User: The target is a bacterial KaiB domain-containing protein.
Target sequence: MFQLRLYVAGQTQRSRDAMRDLSALLEATMAGRYSLVIVDVLKEPEQAREYDVFATPTLVKSNPPPVRKVVGNFRDPERVLAGLGMRP
Starting antibody Fv: VH: QVQLVESGGGVVQPGRSLRLSCAASGFTIDDYSVHWVRQAPGKGLEWVALIFFFFDLKYYADSVKGRFTISRDNSKNTVYLQVNTLRAEDTALYYCARDNLRNRISTDPYFEYWGQGTLVTVSS VL: QSVLTQPPSVSAAPGQMVTISCSGSSSKVDLGGVSWYQHLPGTAPKLLIYDANKRPSGIPDRFSGSKSGTSVTLGITGLQTGDEADYYCGTKVSGSLGWVFGGGTKLTVL

In silico complex, binder last:
Amino acid sequence: MFQLRLYVAGQTQRSRDAMRDLSALLEATMAGRYSLVIVDVLKEPEQAREYDVFATPTLVKSNPPPVRKVVGNFRDPERVLAGLGMRP
Amino acid sequence: QVQLVESGGGVVQPGRSLRLSCAASGFTIDDYSVHWVRQAPGKGLEWVALIFFFFDLKYYADSVKGRFTISRDNSKNTVYLQVNTLRAEDTALYYCARDNLRNRISTDPYFEYWGQGTLVTVSS
Amino acid sequence: QSVLTQPPSVSAAPGQMVTISCSGSSSKVDLGGVSWYQHLPGTAPKLLIYDANKRPSGIPDRFSGSKSGTSVTLGITGLQTGDEADYYCGTKVSGSLGWVFGGGTKLTVL
């Protein structure tokens, strides 16, 4: 079971694109094997501290170890999977 | 106390449109996804559509794709279902239901909270 | 045809037990995330079981769920006339974020 967190800053087009691209990737590659929590750092800024998140959008894989982060956008599935330590 | 109240049903002619409303209280639609489910006379429950918490990410059953549009207005804490180009088979009691997952997408959603439904009758 | 298959009807006398099956392809649905709903005419559907075998607060323990292989099962013991209803299983569709219900099972208490 992959534990994932997506950090965004408000309801912007960048945040919507991140969510759309990420949800498509996760359903294509990890269906039935993930949980994704969405954190809006404008509402809950303290939650970004746990994984030292300083930019949005940022995807964090908190489980399985090691912790991995992907920053910016999620349009390229191979880049995202490699960044999470998950060879496609 | 979590509550969902549907409205906007009625009797309409084929090819016409209605907008159904699902007014939520006891939670914010920013935090939880909302689904529409319908039951035609003598038929089972049919999932229709969902809109995710926080974002305008939307999914539809194949039977309504292209004709129905789900949307929300966070300032009114209300989800809408625009039902266009209505057909006789769209006659049903329409429920809204809250997804259990708060700010989360996972493999195990379920519906603990439902409205009482609003009736749409498509009649010539 | 429904991705989740249920028997169309089951029946038993008061005090007895019944089981209702719900089966589907693991490539299309996650049976571990199946939830069960009681639907009485004139009311909203009521959640009985989630995550295949868990009961929400307020549901009596005579309602139970189990999972075996390619199916999940709702069990109802100590049948009461008030249990006469339609029962639906449902779950998330694999590969999308959509949902699906089984065709429903009518329980008659004789």
């Amino acid at each position: 079971m992959f534990q994932l967190r997506l950090y965004v800053a408000g309801q912007t087009q960048r945040s919507r694109d991140a969510m759309r691209d990420l949800s498509a990737l996760l359903e294509a590659t990890m269906a039935g094997r993930y949980s994704l929590v969405i954190v809006d750092v404008l509402k809950e800024p303290e939650q970004a501290r746990e994984y030292d998140v300083f930019a949005t959008p940022t995807l964090v894989k908190s489980n399985p170890p090691p912790v991995r982060k992907v920053v910016g956008n999620f349009r390229d599935p191979e880049r995202v999977l490699a960044g999470l330590g998950m060879r496609p | 106390q979590v509550q969902l109240v549907e409205s906007g049903g009625g009797v309409v002619q084929p090819g016409r449109s209605l907008r159904l409303s699902c007014a939520a209280s006891g939670f914010t639609i920013d935090d939880y996804s909302v689904h529409w489910v319908r039951q035609a006379p003598g038929k089972g429950l049919e999932w229709v559509a969902l809109i995710f918490f926080f974002f305008d990410l939307k999914y539809y059953a194949d039977s309504v794709k292209g004709r129905f549009t789900i949307s929300r207005d966070n300032s009114k804490n209300t989800v809408y279902l625009q039902v266009n180009t209505l057909r006789a088979e769209d006659t049903a009691l329409y429920y809204c239901a809250r997804d259990n997952l708060r700010n989360r997408i996972s493999t195990d959603p379920y519906f603990e909270y439902w409205g009482q439904g609003t009736l749409v009758t498509v009649s010539s | 045809q429904s991705v989740l298959t249920q028997p169309p009807s089951v029946s038993a006398a008061p005090g007895q037990m019944v089981t209702i099956s719900c089966s589907g392809s693991s490539s299309k649905v996650d049976l571990g995330g199946v939830s069960w709903y009681q639907h009485l005419p004139g009311t909203a559907p009521k959640l009985l079981i989630y995550d295949a075998n868990k009961r929400p607060s307020g549901i009596p323990d005579r309602f139970s769920g189990s999972k075996s292989g390619t199916s999940v099962t709702l069990g109802i013991t100590g049948l009461q006339t008030g249990d006469e209803a339609d029962y639906y299983c449902g779950t998330k569709v694999s590969g999308s974020l959509g949902w699906v219900f089984g065709g429903g099972t009518k329980l008659t208490v004789l």

Advisor: Every structure and outcome here is a prediction, with no binding measurements behind it.

User: Numbering runs sequentially along each chain, and residues without VH or VL are the target's. The first step replaces F to R at position 54 and R to V at position 104 in VH, plus K to R at position 92 and G to R at position 95 in VL. VH F54 packs on V8, G10, Q11 and D40, and VH R104 on V37. VL K92 forms a salt bridge with E27, which also hydrogen-bonds to the VL G95 backbone. Does this weaken predicted binding?

Advisor: Yes, greatly. No reliable pose emerges, and no single replacement can be blamed.

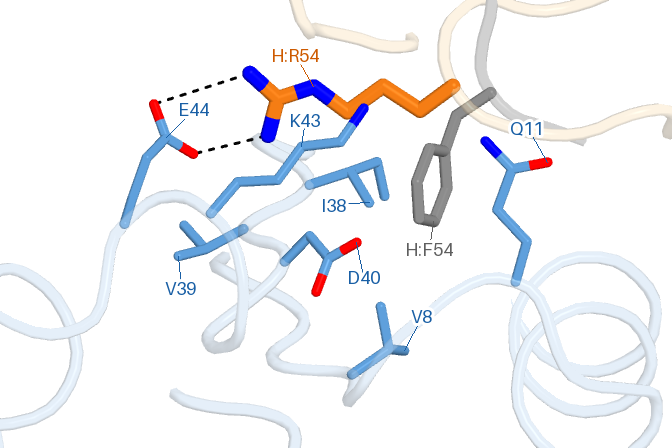
VH F to R at position 54 near V8, Q11 and D40, with the old side chain gray, the new orange and target residues blue. Only one of the repeated predictions is pictured each time, with dashes for its possible hydrogen bonds; the description keeps to bonds found in a majority of the models.

User: In VH, take D to N at position 30, F to Y at position 54, R to M at position 104 and I to Y at position 105. VH D30 pairs with K43, while VH I105 packs on M19, Y34 and L36 and bonds backbone to backbone with L36. True or false: predicted binding falls below the starting design's.

Advisor: True, far below. The placement is again uncertain. Tyrosine may crowd position 105, but this step cannot isolate that.

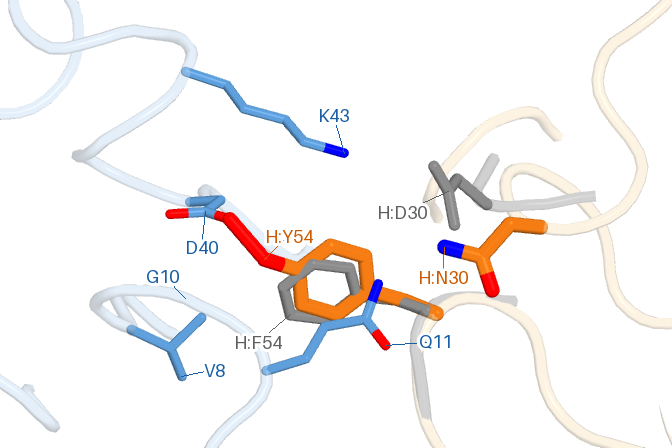
VH F to Y at position 54 and D to N at position 30, with Q11, D40 and K43.

User: VH L57 grazes M19 and S23, and VL S94 grazes E27. Is L to I at position 57 in VH, with S to W at position 94 in VL, predicted to outperform the starting design?

Advisor: No, it underperforms. VL W94 reaches A31 and G32, and VH I57 and F54 pack on M19. However, the K43 salt bridge, VH F54's backbone bond to Q11 and VH F55's contact with S15 disappear. Either replacement could be responsible.

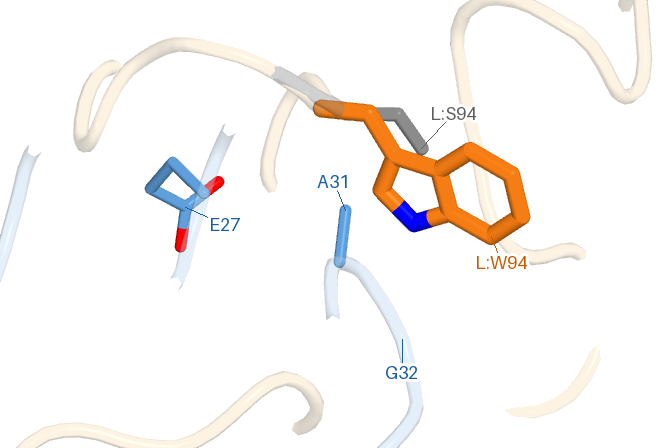
VL S to W at position 94, with E27, A31 and G32.

User: In VL, try S to Y at position 94 and S to T at position 96, where serine's backbone hydrogen-bonds to E27. Does modelled binding suffer?

Advisor: No, it improves, and this becomes the current lead. VL Y94 packs on A31 and G32, VL T96 has no steady contact, and VH D30 gains a hydrogen bond to Q11. A flat ring plausibly suits that loop of small residues, though tryptophan reaches it too, and neither replacement is tested alone.

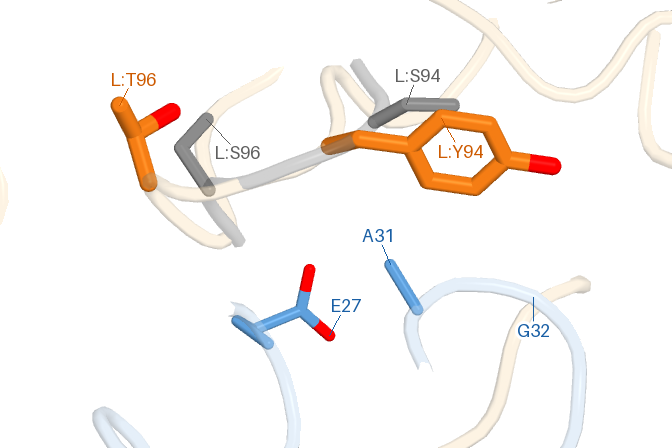
VL S to Y at position 94 and S to T at position 96, with E27, A31 and G32.

User: VH S106 rests on S35, and VL V93 brushes E27. True or false: S to Y at position 106 in VH, with V to H at position 93 in VL, lowers predicted binding.

Advisor: True, sharply, leaving no dependable pose. Both side chains grow, so crowding is one possible cause.

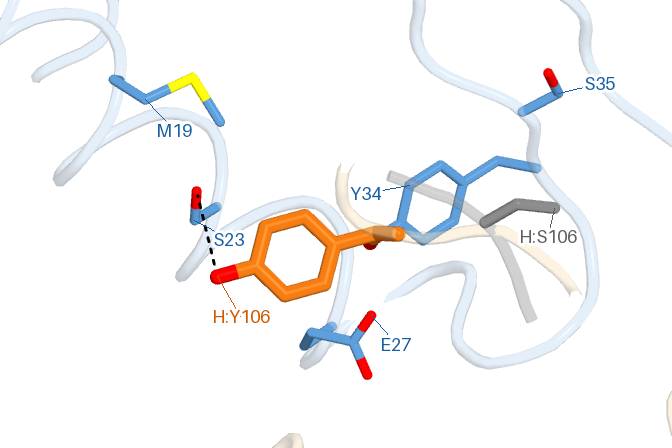
VH S to Y at position 106, with Y34 and S35.

User: VH F52, in CDR-H2, makes no steady target contact. Is F to L at position 52 predicted to beat the current lead?

Advisor: Yes, by a wide margin, and it is carried forward. VH L52 packs on M19 in the target's helix. The smaller, nonplanar side chain probably fits against methionine where the ring cannot. The gain comes despite losing the K43 salt bridge, VH F54's backbone bond to Q11 and VH F55's contact with V8.

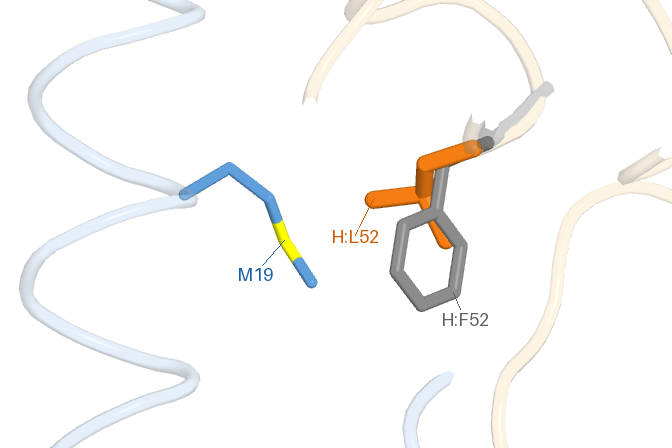
VH F to L at position 52, with M19.

User: VH T107, in CDR-H3, packs on G32. Does T to P at position 107 make the binder less effective in the predictions?

Advisor: No, about equally effective, so the current lead stays. Proline keeps G32 and adds M1, a chain-end contact that seems worth little.

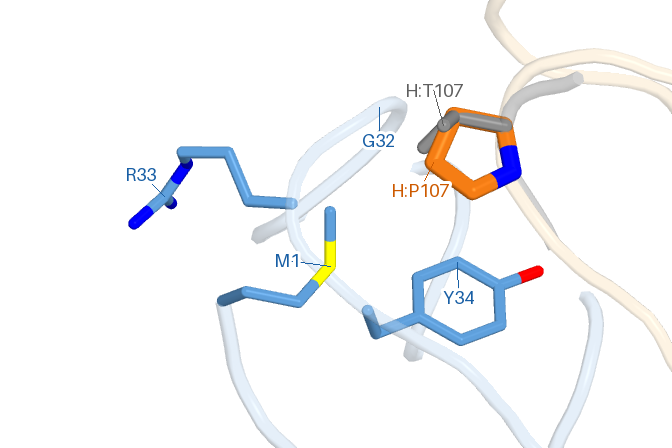
VH T to P at position 107, with M1 and G32.

User: VH N103 bonds backbone to backbone with I38. True or false: N to L at position 103 reduces predicted binding.

Advisor: False; it binds about as well and is not adopted. The bond survives, presumably because it needs no particular side chain, and VH Y59 gains a hydrogen bond to S23.

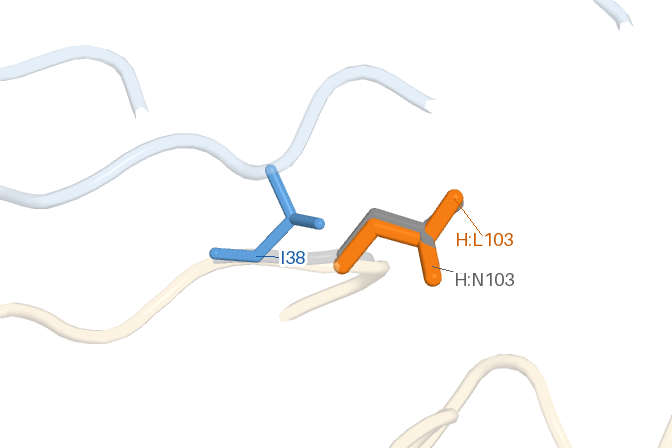
VH N to L at position 103, with I38.

User: VH F54 still covers V8, G10, Q11 and D40. Should F to M at position 54 outperform the current lead?

Advisor: No, they are predicted to perform alike, so the lead stands. Methionine packs on Q11 and I38, and its backbone bonds to Q11. A flexible nonpolar chain apparently can stand in for the ring.

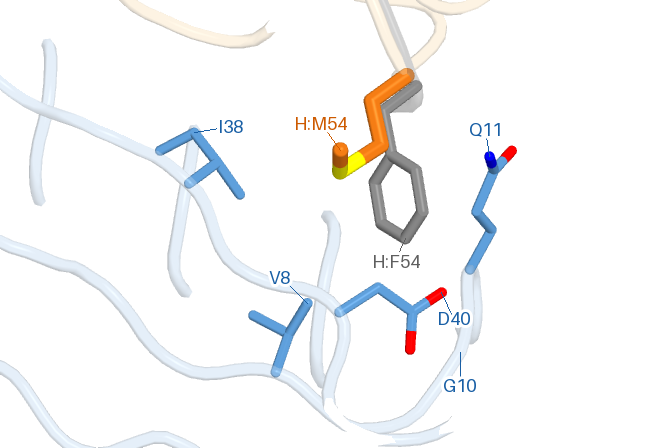
VH F to M at position 54, with V8, Q11, I38 and D40.

User: In VH, take F to P at position 54, D to R at position 108 and E to D at position 112, plus T to S at position 96 in VL. Neither acidic residue touches the target steadily, and VL T96 only skims E27. Is binding expected to weaken?

Advisor: Yes, greatly. VH P54 packs only on I38. VH F55 gains V8 and Q11, and VH T107 gains Y34, but VH L52 leaves M19, and the hydrogen bonds from VH D30 to Q11 and VH N103 to I38 vanish. Proline may distort CDR-H2, although the other replacements could contribute.

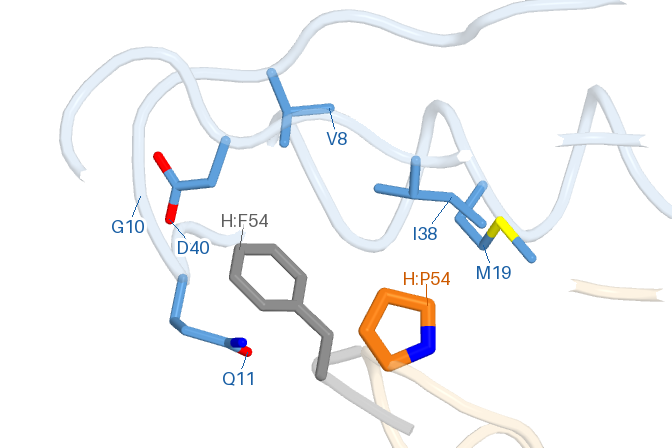
VH F to P at position 54, with V8, Q11, I38 and D40.

User: Consider F to G at position 54 in VH, with G to N at position 95, T to V at position 96 and L to G at position 97 in VL. Those VL residues all meet E27, with L97 packing against it. True or false: modelled binding drops.

Advisor: True, steeply, and no convincing pose remains. The glycines remove packing side chains and may loosen both loops, but their effects cannot be separated from the rest.

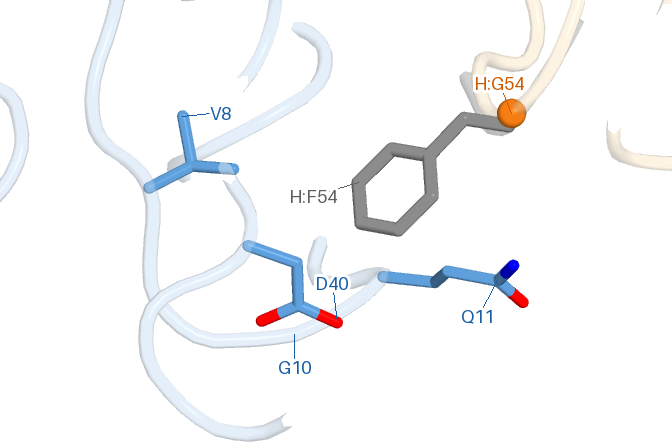
VH F to G at position 54, overlaid on the earlier design's pose, with V8, G10, Q11 and D40.

User: Combine VH F to M at position 54, N to L at position 103 and T to P at position 107 with VL D to N at position 30. The VH residues keep their earlier contacts, and VL D30 has no steady partner. Is this predicted to outperform the current lead?

Advisor: Yes, and it becomes the current lead. VH M54 packs on Q11, I38 and D40, VH L103 keeps the I38 backbone bond, and VH P107 touches M1 and G32. VL N30 stays clear of the target. Each VH replacement is roughly neutral alone, so small effects may add up, or removing the VL charge may help. The contacts do not settle it.

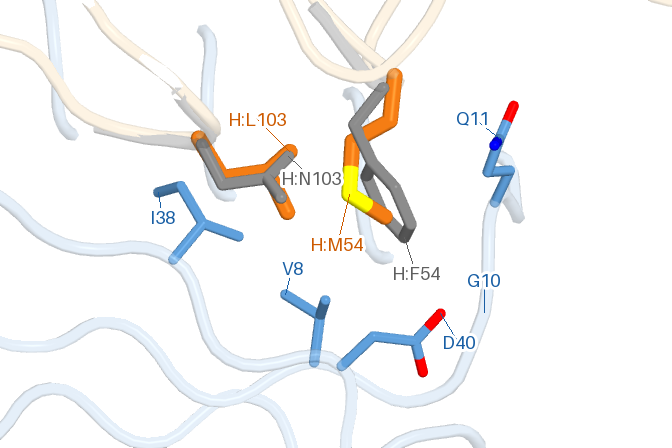
VH F to M at position 54 and N to L at position 103, with Q11, I38 and D40.

User: VH I105 lies against M19, Y34 and L36. Does I to W at position 105 impair predicted binding?

Advisor: Yes, severely. Tryptophan keeps the L36 backbone bond, M19 and Y34, but trades packing on L36 for S23 and E27. It is probably too bulky for this niche between helix and strand.

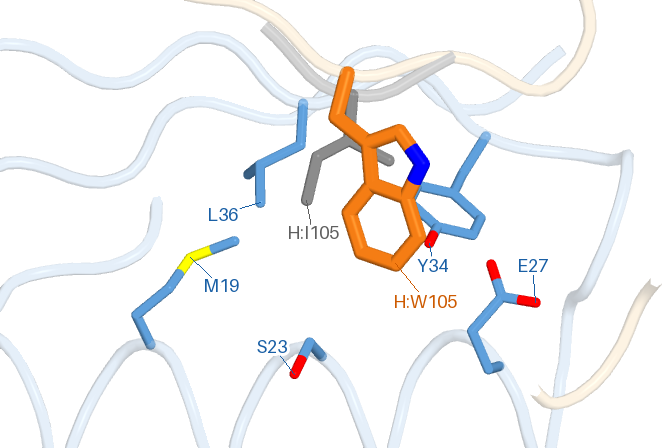
VH I to W at position 105, with M19, S23, E27, Y34 and L36.

User: Take VH F to K at position 55 and S to N at position 106, with VL V to I at position 93 and L to G at position 97. VH F55 packs on S15, R16, M19 and I38, VH S106 skims Y34 and S35, and both VL residues meet E27. True or false: expected binding declines.

Advisor: True, heavily, with no trustworthy pose. Lysine would put positive charge beside R16 and nonpolar residues, a plausible but unisolated cause.

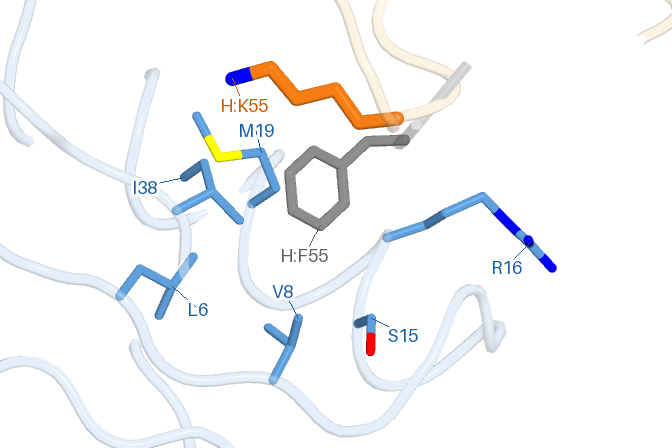
VH F to K at position 55, overlaid on the earlier design's pose, with S15, R16, M19 and I38.

User: Try VH D to Y at position 30, L to Y at position 52 and I to F at position 105, with VL Y to G at position 94. The old residues contact Q11, M19, the niche by L36, and A31 and G32, respectively. Is this predicted to beat the current lead?

Advisor: No, it falls far behind. VH Y30 packs on Q11 and VH Y52 on M19, but VH F105 retains only L36, VH F55 loses I38, and VL G94 merely brushes E27. This fits the poorer showing of rings at VH 52 and 105, without singling out either.

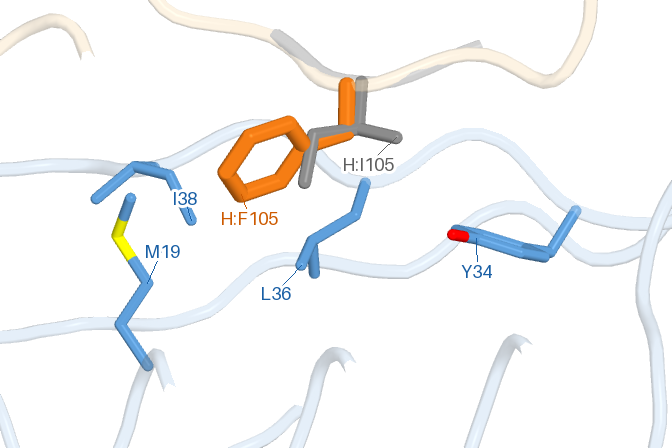
VH I to F at position 105, with M19, Y34, L36 and I38.

User: VH D30 hydrogen-bonds to Q11. Does D to S at position 30 weaken computed binding?

Advisor: No, it is about the same, so the current lead stays. Serine makes no steady contact, suggesting that this bond contributes little.

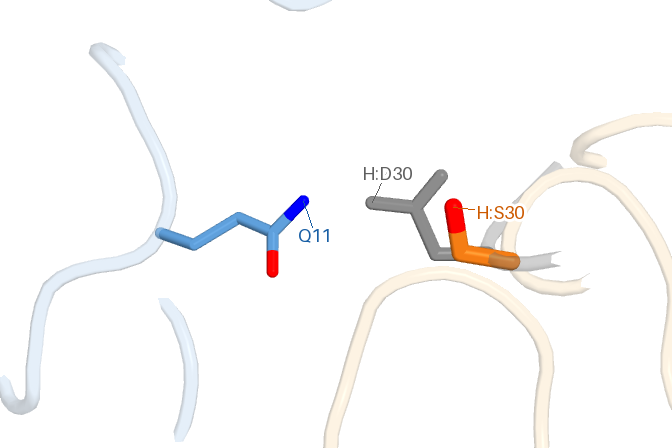
VH D to S at position 30, with Q11.

User: Which design is best overall, and what does this target want?

Advisor: The best carries VH L52, M54, L103 and P107 with VL N30, Y94 and T96. It is predicted to bind far better than the start, with a confidently modelled interface.
Final sequence: VH: QVQLVESGGGVVQPGRSLRLSCAASGFTIDDYSVHWVRQAPGKGLEWVALILFMFDLKYYADSVKGRFTISRDNSKNTVYLQVNTLRAEDTALYYCARDNLRLRISPDPYFEYWGQGTLVTVSS VL: QSVLTQPPSVSAAPGQMVTISCSGSSSKVNLGGVSWYQHLPGTAPKLLIYDANKRPSGIPDRFSGSKSGTSVTLGITGLQTGDEADYYCGTKVYGTLGWVFGGGTKLTVL

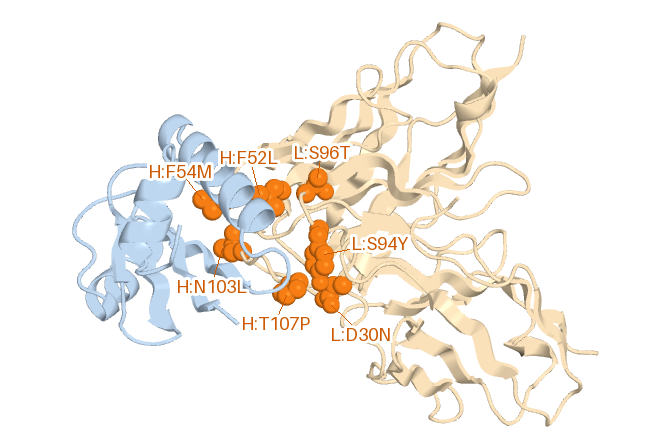
The final complex, with the target pale blue, the binder pale orange and side chains that differ from the start as orange spheres.

The predictions favor well-fitted nonpolar side chains around M19 and I38. Leucine at VH 52 gives the clearest gain, while isoleucine at VH 105 suits the niche formed by M19, Y34 and L36. VH F53, F55 and L57 complete the packing, and VH 54 accepts phenylalanine or methionine.

CDR-H3 holds the target's strand through backbone bonds from VH 103 and 105, with VH R104 on V37. In VL, K92, G95 and L97 engage E27 by charge, backbone and packing, while Y94 covers A31 and G32. VH 30, 103 and 107 tolerate the single replacements tried.

The predictions argue against rings at VH 52 and 105, especially tryptophan at 105. Positive charge at VH 54 or 55, and proline or glycine at VH 54, also look risky, though they appear only alongside other replacements.